Interviewer: The target is a phosphatidylglycerol/phosphatidylinositol transfer protein from Boletales: MYFLKAALSLALLAGSALAQSTQLTLPAPYSTLIPGDNVTVRVGMGGYPENIDVVAMVIGLAACYDSECFPPTDTMGTILYQGPYKPVSGQYYEDFTVTVPKTFIPGKAALNVINFFMVGASYQPNVQYLNETVFIASLT

The starting antibody Fv, numbered sequentially along its heavy (HC) and light (LC) chains, is: VH: EVTLKESGPALVKPTQTLTLTCTFSGFPFNNRSIRLGWIRQPPGKALEWLANIHYTDTKFYNPSLKNRLTISKDTSKNQVVLTMTNMDPVDTATYYCARVYETRIDVWGQGTMVTVSS VL: DIQMTQSPSSLSASVGDRVTITCLASEDIFDELAWYQQKPGKAPKLLIYAADKLESGVPSRFSGSGSGTDYTLTISSLQPEDFATYYCQQFVGNIITFGGGTKVEIK

Modelled complex:
């Protein structure tokens, strides 16, 4: 059975051109985050398409189970940010200062991003999902 | 086929700067799960990690050696370069280039011996 | 900085013996532990990752277990080619730390 052929075809059609327009560059994957501390989350939109109108940017933090993390399409976890994306003038990224909840369970977690934006004069809607693995420290 | 090749053996005098080059092939260095880096092993002693570089140019260093290490990449040549300043005889070791996939080292170079002596 | 304490530092065993090597982390490493085999004069080889996942091509007599700070590599039936030094490794916080190594000698 060749699920790989069908999955590969679907991936090529659905998202290869737009999958690289949103980037999560900070924190680095596998960074340790401290409950109660601020974290800088850097989100860029590279591969600049023509007119982009970002409707909403959402950043979430989800605990992982049994060393496995659900994808952001299944769960975003605790929402750390939801709102506009307004990059600094002359740069194609924005830094979001978010706070890790003081009660967040220690362990492996997924830092998740949703970018909902419109492209072009037709306002074509697009949703992009990003994630990376981080570790949540124990408070001692 | 994934390969990592370190620059050849080196003899370095104390206080000099060591420069090592790793040439990689068989994979693109553009995957968020992949880092390239360096690990050393003094003769008869344990492995010691030195540095990693991510394709985004994010760099990570062993904290005890941070002030002596610089890691960089040249993607046009498929190379990762380590420099280590102020070499001392205790730095005599085999130096390995390594590929880190997620949290594990899945590919090792064969290593290059660096000897530091007067 | 997370310290990894590996024990024993060396052991001798006969072919067919069950061998157990332990690795203790100074703090929780969330199952992000790898095991490597290194034969004299060669680069290390990955055996186990994520505490208990067997790398492709590694014989099934190798297994990993543990959680939190306590981790174990087991060789269920030691073979002559298993003469080597074994290292554990953690990756939390983008810092790699190795254990001190365990030299396994075949009687």
């Amino acid at each position: 059975m060749y699920f790989l052929k069908a999955a590969l075809s679907l991936a090529l059609l659905a998202g290869s051109a737009l999958a690289q327009s949103t980037q999560l560059t900070l924190p680095a994957p596998y960074s340790t985050l401290i409950p109660g501390d601020n974290v800088t989350v850097r989100v860029g939109m590279g591969g600049y398409p023509e007119n982009i109108d970002v409707v909403a940017m959402v950043i979430g933090l989800a605990a992982c189970y049994d060393s496995e993390c659900f994808p952001p399409t299944d769960t975003m976890g605790t929402i750390l940010y939801q709102g506009p994306y307004k990059p600094v003038s002359g740069q194609y990224y924005e830094d979001f200062t978010v706070t890790v909840p003081k009660t967040f369970i220690p362990g492996k977690a997924a830092l998740n991003v949703i970018n909902f934006f419109m492209v072009g004069a037709s306002y074509q809607p697009n949703v992009q999902y990003l994630n990376e693995t981080v570790f949540i420290a124990s408070l001692t | 086929e994934v390969t990592l090749k370190e620059s050849g053996p080196a003899l370095v005098k104390p206080t000099q700067t060591l420069t090592l080059t790793c040439t990689f092939s068989g994979f693109p260095f553009n995957n968020r799960s992949i880092r390239l880096g360096w690990i050393r092993q003094p003769p008869g002693k344990a492995l010691e990690w030195l540095a990693n570089i991510h394709y985004t140019d994010t760099k990570f260093y062993n904290p005890s050696l941070k002030n002596r290490l610089t890691i960089s990449k040249d993607t046009s040549k498929n190379q990762v370069v380590l420099t280590m300043t102020n070499m001392d005889p205790v730095d005599t070791a085999t130096y390995y280039c390594a590929r880190v996939y997620e949290t594990r080292i899945d590919v090792w170079g064969q290593g290059t011996m660096v000897t530091v002596s007067s | 900085d997370i310290q990894m304490t590996q024990s024993p530092s060396s052991l001798s065993a006969s072919v067919g013996d069950r061998v157990t090597i332990t690795c203790l982390a100074s703090e929780d490493i969330f199952d992000e532990l790898a095991w490597y085999q290194q034969k004299p004069g060669k680069a290390p080889k990955l055996l186990i990752y994520a505490a208990d996942k067997l790398e492709s091509g590694v014989p099934s007599r190798f297994s990993g277990s543990g959680s939190g700070t306590d981790y174990t590599l087991t060789i269920s039936s030691l073979q002559p080619e298993d003469f080597a030094t074994y290292y554990c490794q953690q990756f939390v916080g983008n810092i790699i730390t190795f254990g001190g190594g365990t030299k396994v000698e075949i009687k």

Designer: Every structure and binding outcome here is computed, not measured.

Interviewer: What happens with HC R35N in CDR-H1 and LC F30V in CDR-L1?

Designer: Predicted binding is about the same. HC Asn35 loses arginine's hydrogen bond to the target's Pro29 backbone. LC Val30 keeps phenylalanine's contact with target Phe135 and loses Gly107, while its backbone bonds to Ser67. HC Thr56 also meets target Thr25, so gains may offset losses. The start remains the working design.

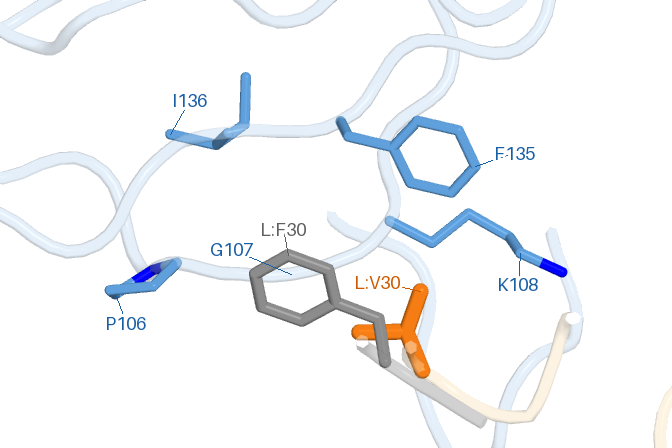
LC F30V, old side chain gray and new orange, with target residues including Gly107 and Phe135 in blue. These views use one predicted model apiece and draw its polar contacts as dashes; the description keeps to bonds found in a majority of the models.

Interviewer: And HC P28S, in CDR-H1?

Designer: This candidate is predicted to bind much as before and is set aside. Neither proline nor serine steadily touches the target.

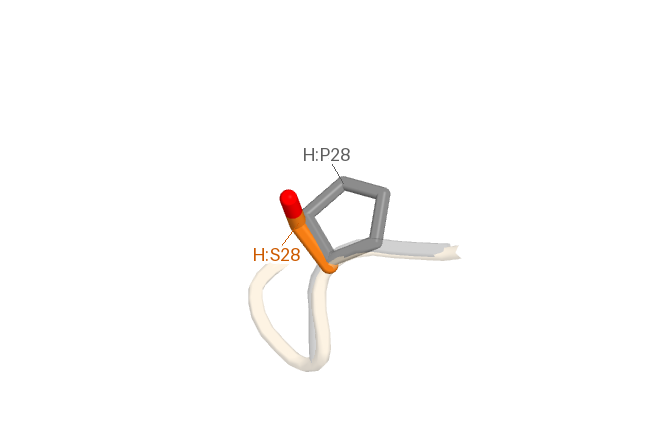
HC P28S, the old binder overlaid on the new pose, with no target residue close enough to draw.

Interviewer: What about LC F30D?

Designer: It is predicted to bind far worse, with no reliable placement on the target. Phenylalanine rests against target Gly107 and Phe135, and a charged carboxylate probably pays heavily for shedding water beside that nonpolar patch.

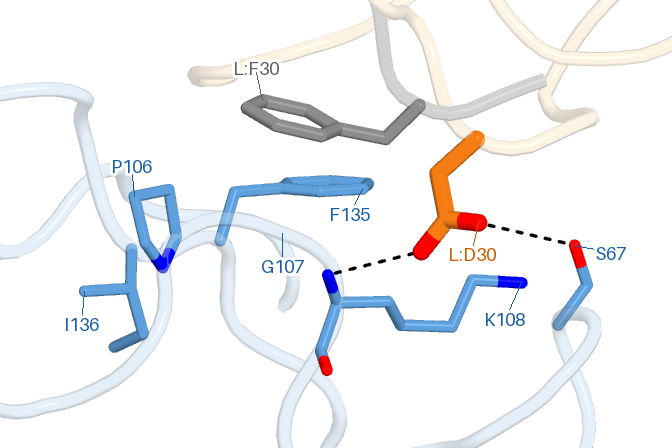
LC F30D with target Gly107, Lys108 and Phe135.

Interviewer: Suppose LC F30M comes with LC N94F, in CDR-L3?

Designer: The pair is predicted to bind worse. Flexible, nonpolar methionine covers target Gly107, Lys108 and Phe135. However, LC Asn94's hydrogen bonds to target Ser31 and the Pro29 and Tyr30 backbone disappear, and its replacement only grazes Tyr30 and Thr32. LC Phe91 also leaves target Tyr30. The lost bonds seem the likeliest cause.

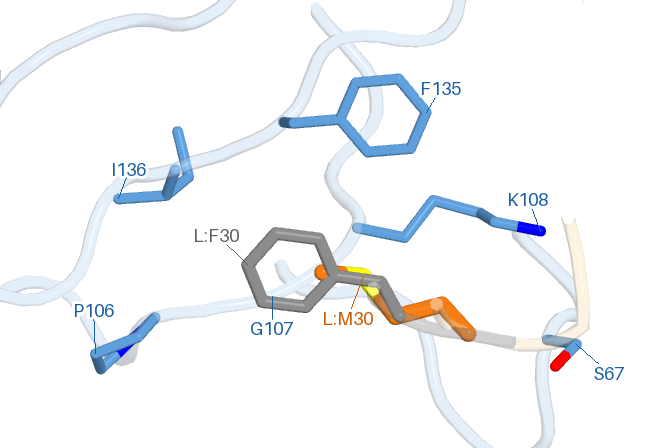
LC F30M with target Gly107, Lys108 and Phe135.

Interviewer: How about LC E32Y in CDR-L1, with LC V92L and G93K in CDR-L3?

Designer: Predicted binding hardly moves, so the working design stays. Tyrosine keeps glutamate's contacts with target Lys108 and Phe135 but forfeits the Lys108 salt bridge. Leucine, like valine, meets target Phe135, and LC Lys93's backbone bonds to target Thr32 where glycine's bonds to Tyr30. LC Phe30 and Asn94 lose some contacts, perhaps balanced by new ones from CDR-H3 to target Tyr30 and Phe135.

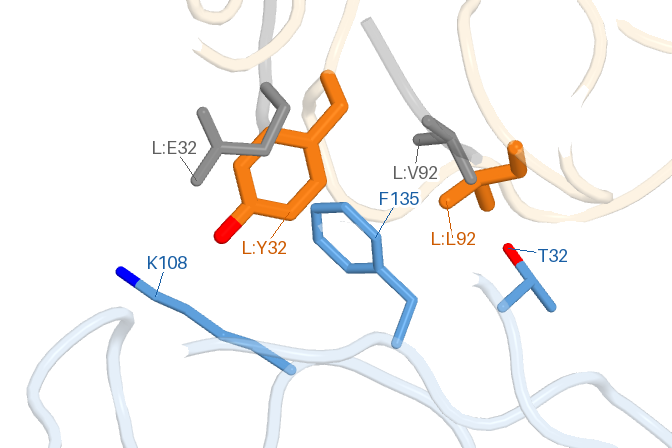
LC E32Y and V92L with target Thr32, Lys108 and Phe135.

Interviewer: What do LC F30T and G93R do together?

Designer: They give far worse predicted binding and no trustworthy pose. Threonine offers target Gly107 and Phe135 less nonpolar surface, while arginine might disturb the backbone bond to target Tyr30. Either swap could be responsible.

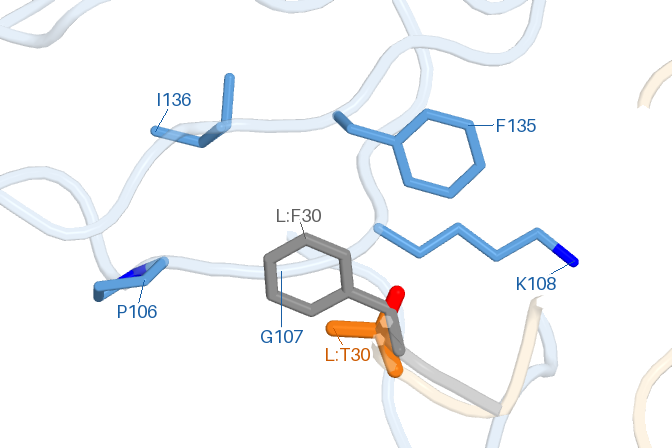
LC F30T with target Pro106, Gly107 and Phe135.

Interviewer: And LC E32I with LC N94Q?

Designer: That candidate is predicted to bind far worse, and its position is uncertain. Isoleucine cannot form the salt bridge with target Lys108. Glutamine keeps asparagine's amide, but its extra length may misalign the bonds to the target's Pro29 to Ser31 loop.

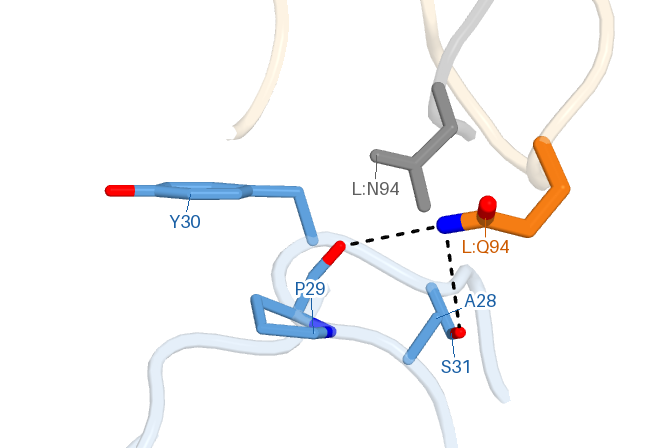
LC N94Q with target Pro29, Tyr30 and Ser31.

Interviewer: What does LC N94F do alone?

Designer: Predicted binding is far worse, with no dependable pose. This isolates the position: a bulky ring cannot supply the amide's hydrogen bonds, which plausibly anchor that target loop.

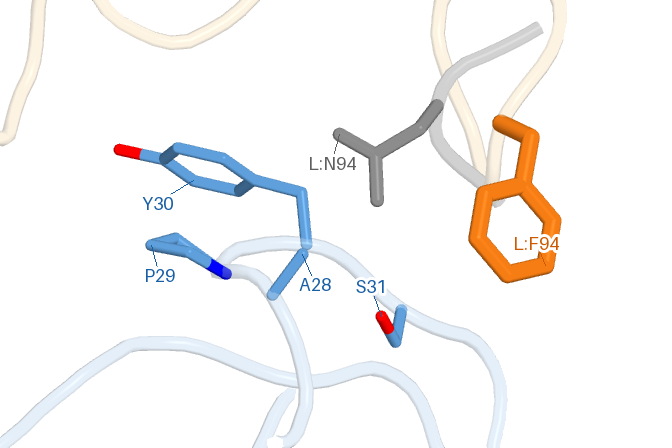
LC N94F overlaid on the earlier design's pose, with target Pro29, Tyr30 and Ser31.

Interviewer: What about HC S33D, in CDR-H1, with LC V92I?

Designer: This pair is predicted to bind better and becomes the working design. Neither serine nor aspartate makes a steady contact here. Isoleucine lies against target Phe135 as valine does, and its extra carbon may fit the ring more snugly, but the contacts don't reveal which swap helps.

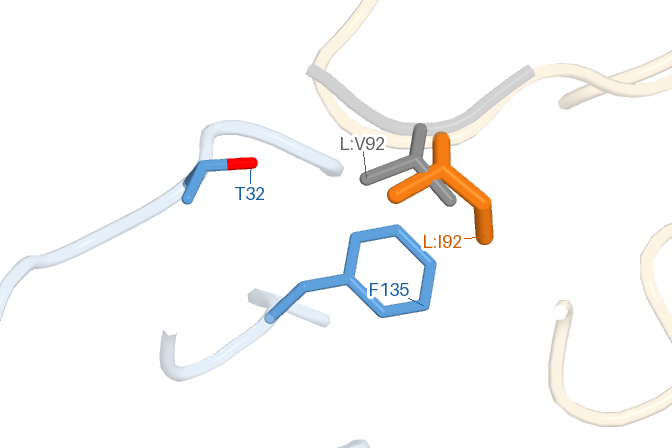
LC V92I with target Thr32 and Phe135.

Interviewer: From there, how do HC E102L, in CDR-H3, and LC F30R fare?

Designer: They are predicted to bind far worse, leaving the complex poorly defined. In the working design, HC Glu102 leans on target Tyr30, and LC Phe30 covers target Gly107, Lys108 and Phe135. Arginine might be repelled by that lysine, though losing glutamate could matter too.

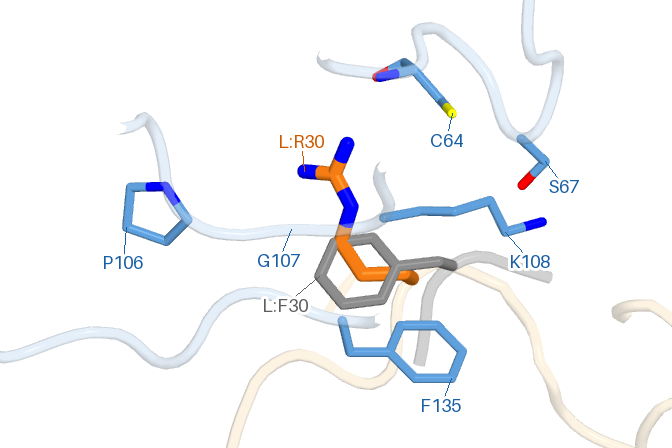
LC F30R with target Ser67, Lys108 and Phe135.

Interviewer: And HC T58R in CDR-H2, with LC F91Y and N94V in CDR-L3?

Designer: The prediction is far worse binding, without a credible pose. The original residues touch target Ala28, Tyr30 and the Pro29 to Ser31 stretch, respectively. Valine's side chain cannot hydrogen bond, making it a suspect, but the swaps aren't separated.

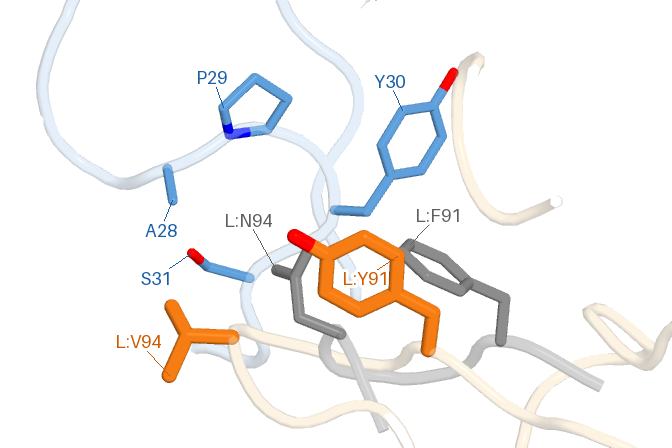
LC N94V and F91Y with target Pro29, Tyr30 and Ser31.

Interviewer: What of HC T103I, in CDR-H3, plus LC N94Y?

Designer: This too is predicted to bind far worse and cannot be placed reliably. Both original residues sit against target Tyr30. Tyrosine may repeat phenylalanine's problem at LC position 94, while isoleucine's share is unknown.

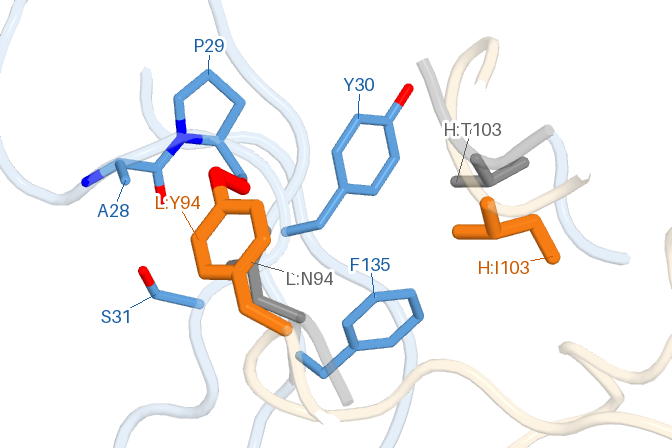
LC N94Y and HC T103I with target Pro29, Tyr30 and Phe135.

Interviewer: How about HC R32K, F60D and V100T, one in each heavy chain CDR?

Designer: Together they are predicted to bind better, and all carry forward. Lysine preserves arginine's contact with target Pro29 and its bond to the Asn131 backbone. HC Asp60 gives up a faint touch on target Ala28, and HC position 100 has no steady contact either way. Elsewhere, HC Arg35 and Glu102 gain hydrogen bonds to target Ser31 and Tyr30, and HC Thr103 reaches target Phe135, while LC Phe30 loses several contacts. The benefit may therefore be indirect.

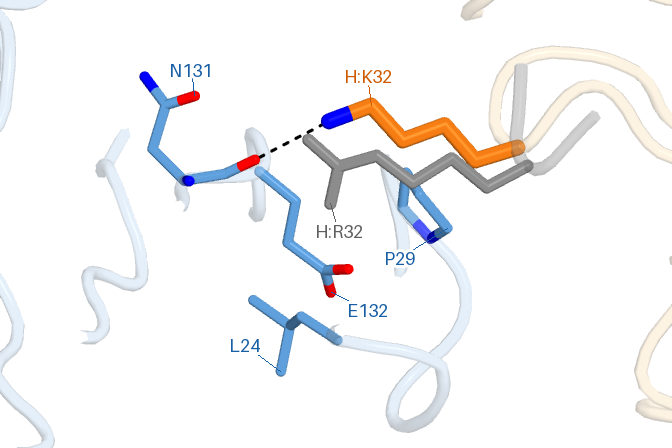
HC R32K with target Pro29, Asn131 and Glu132.

Interviewer: What happens with HC T58N, LC I92V and LC N94Q?

Designer: Binding is predicted to be far worse. HC Asn58 loses target Ala28, LC Val92 still meets target Phe135, and LC Gln94 bonds to target Ser31, whereas asparagine now bonds to the Thr32 backbone. The heavy chain contacts just gained disappear, despite some light chain gains. Glutamine's length may again shift the fit, though it isn't isolated.

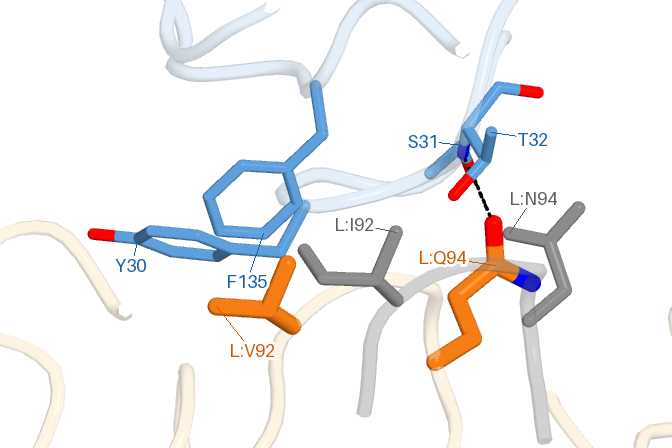
LC N94Q and I92V with target Ser31, Thr32 and Phe135.

Interviewer: And LC F91G by itself?

Designer: It is predicted to bind better and joins the working design. The ring only brushes target Tyr30 at this stage, and glycine makes no steady contact. Removing bulk may let the partners settle differently: HC Asp33 gains a hydrogen bond to target Tyr30, and HC His54 meets target Pro29. HC Lys32 trades target Pro29 and Asn131 for Glu132, while HC Arg35 releases target Ser31.

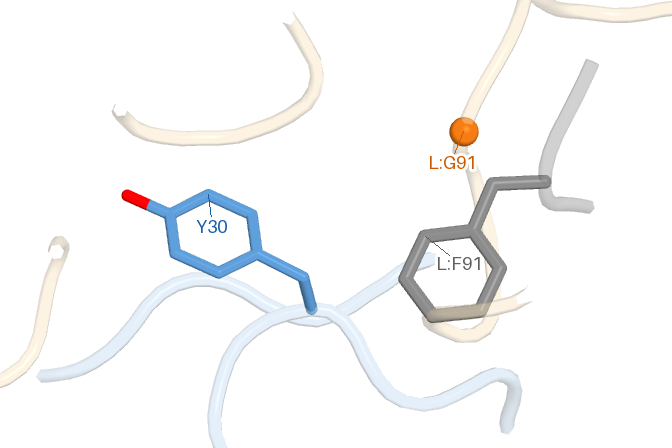
LC F91G with target Tyr30.

Interviewer: What does HC D33A do?

Designer: Predicted binding gets worse, so aspartate stays. It both hydrogen bonds to target Tyr30 and rests against it, whereas alanine scarcely reaches it. HC Lys32 also shifts from target Glu132 back to Asn131. The carboxylate appears useful here as a hydrogen bond acceptor.

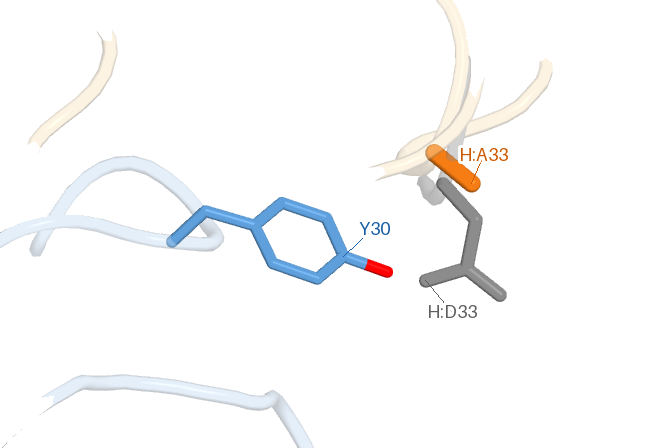
HC D33A with target Tyr30.

Interviewer: Which candidate comes out best overall?

Designer: The one carrying HC R32K, S33D, F60D and V100T with LC F91G and V92I, predicted to bind far better than the start: VH: EVTLKESGPALVKPTQTLTLTCTFSGFPFNNKDIRLGWIRQPPGKALEWLANIHYTDTKDYNPSLKNRLTISKDTSKNQVVLTMTNMDPVDTATYYCARTYETRIDVWGQGTMVTVSS VL: DIQMTQSPSSLSASVGDRVTITCLASEDIFDELAWYQQKPGKAPKLLIYAADKLESGVPSRFSGSGSGTDYTLTISSLQPEDFATYYCQQGIGNIITFGGGTKVEIK

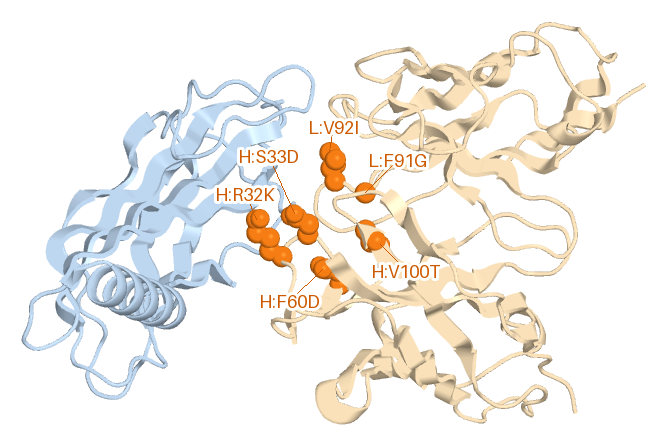
The final complex, target pale blue and binder pale orange, with side chains that differ from the start as orange spheres.

Interviewer: So what does this target want from a binder?

Designer: Around the target's Pro29 and Tyr30, the predictions favor well-placed polar groups. HC Asp33, HC Arg35, LC Asn94 and the LC Gly93 backbone supply hydrogen bonds, while HC His54, Glu102 and Thr103 fit alongside. Glycine at LC position 91 seems to leave useful room.

Around target Gly107 and Phe135, they favor nonpolar side chains, LC Phe30 and Ile92. LC Glu32 pairs with target Lys108, though that salt bridge may be replaceable. They argue against charge at LC position 30, against trimming HC Asp33 to alanine, and especially against replacing LC Asn94, since every candidate lacking it is predicted to bind worse.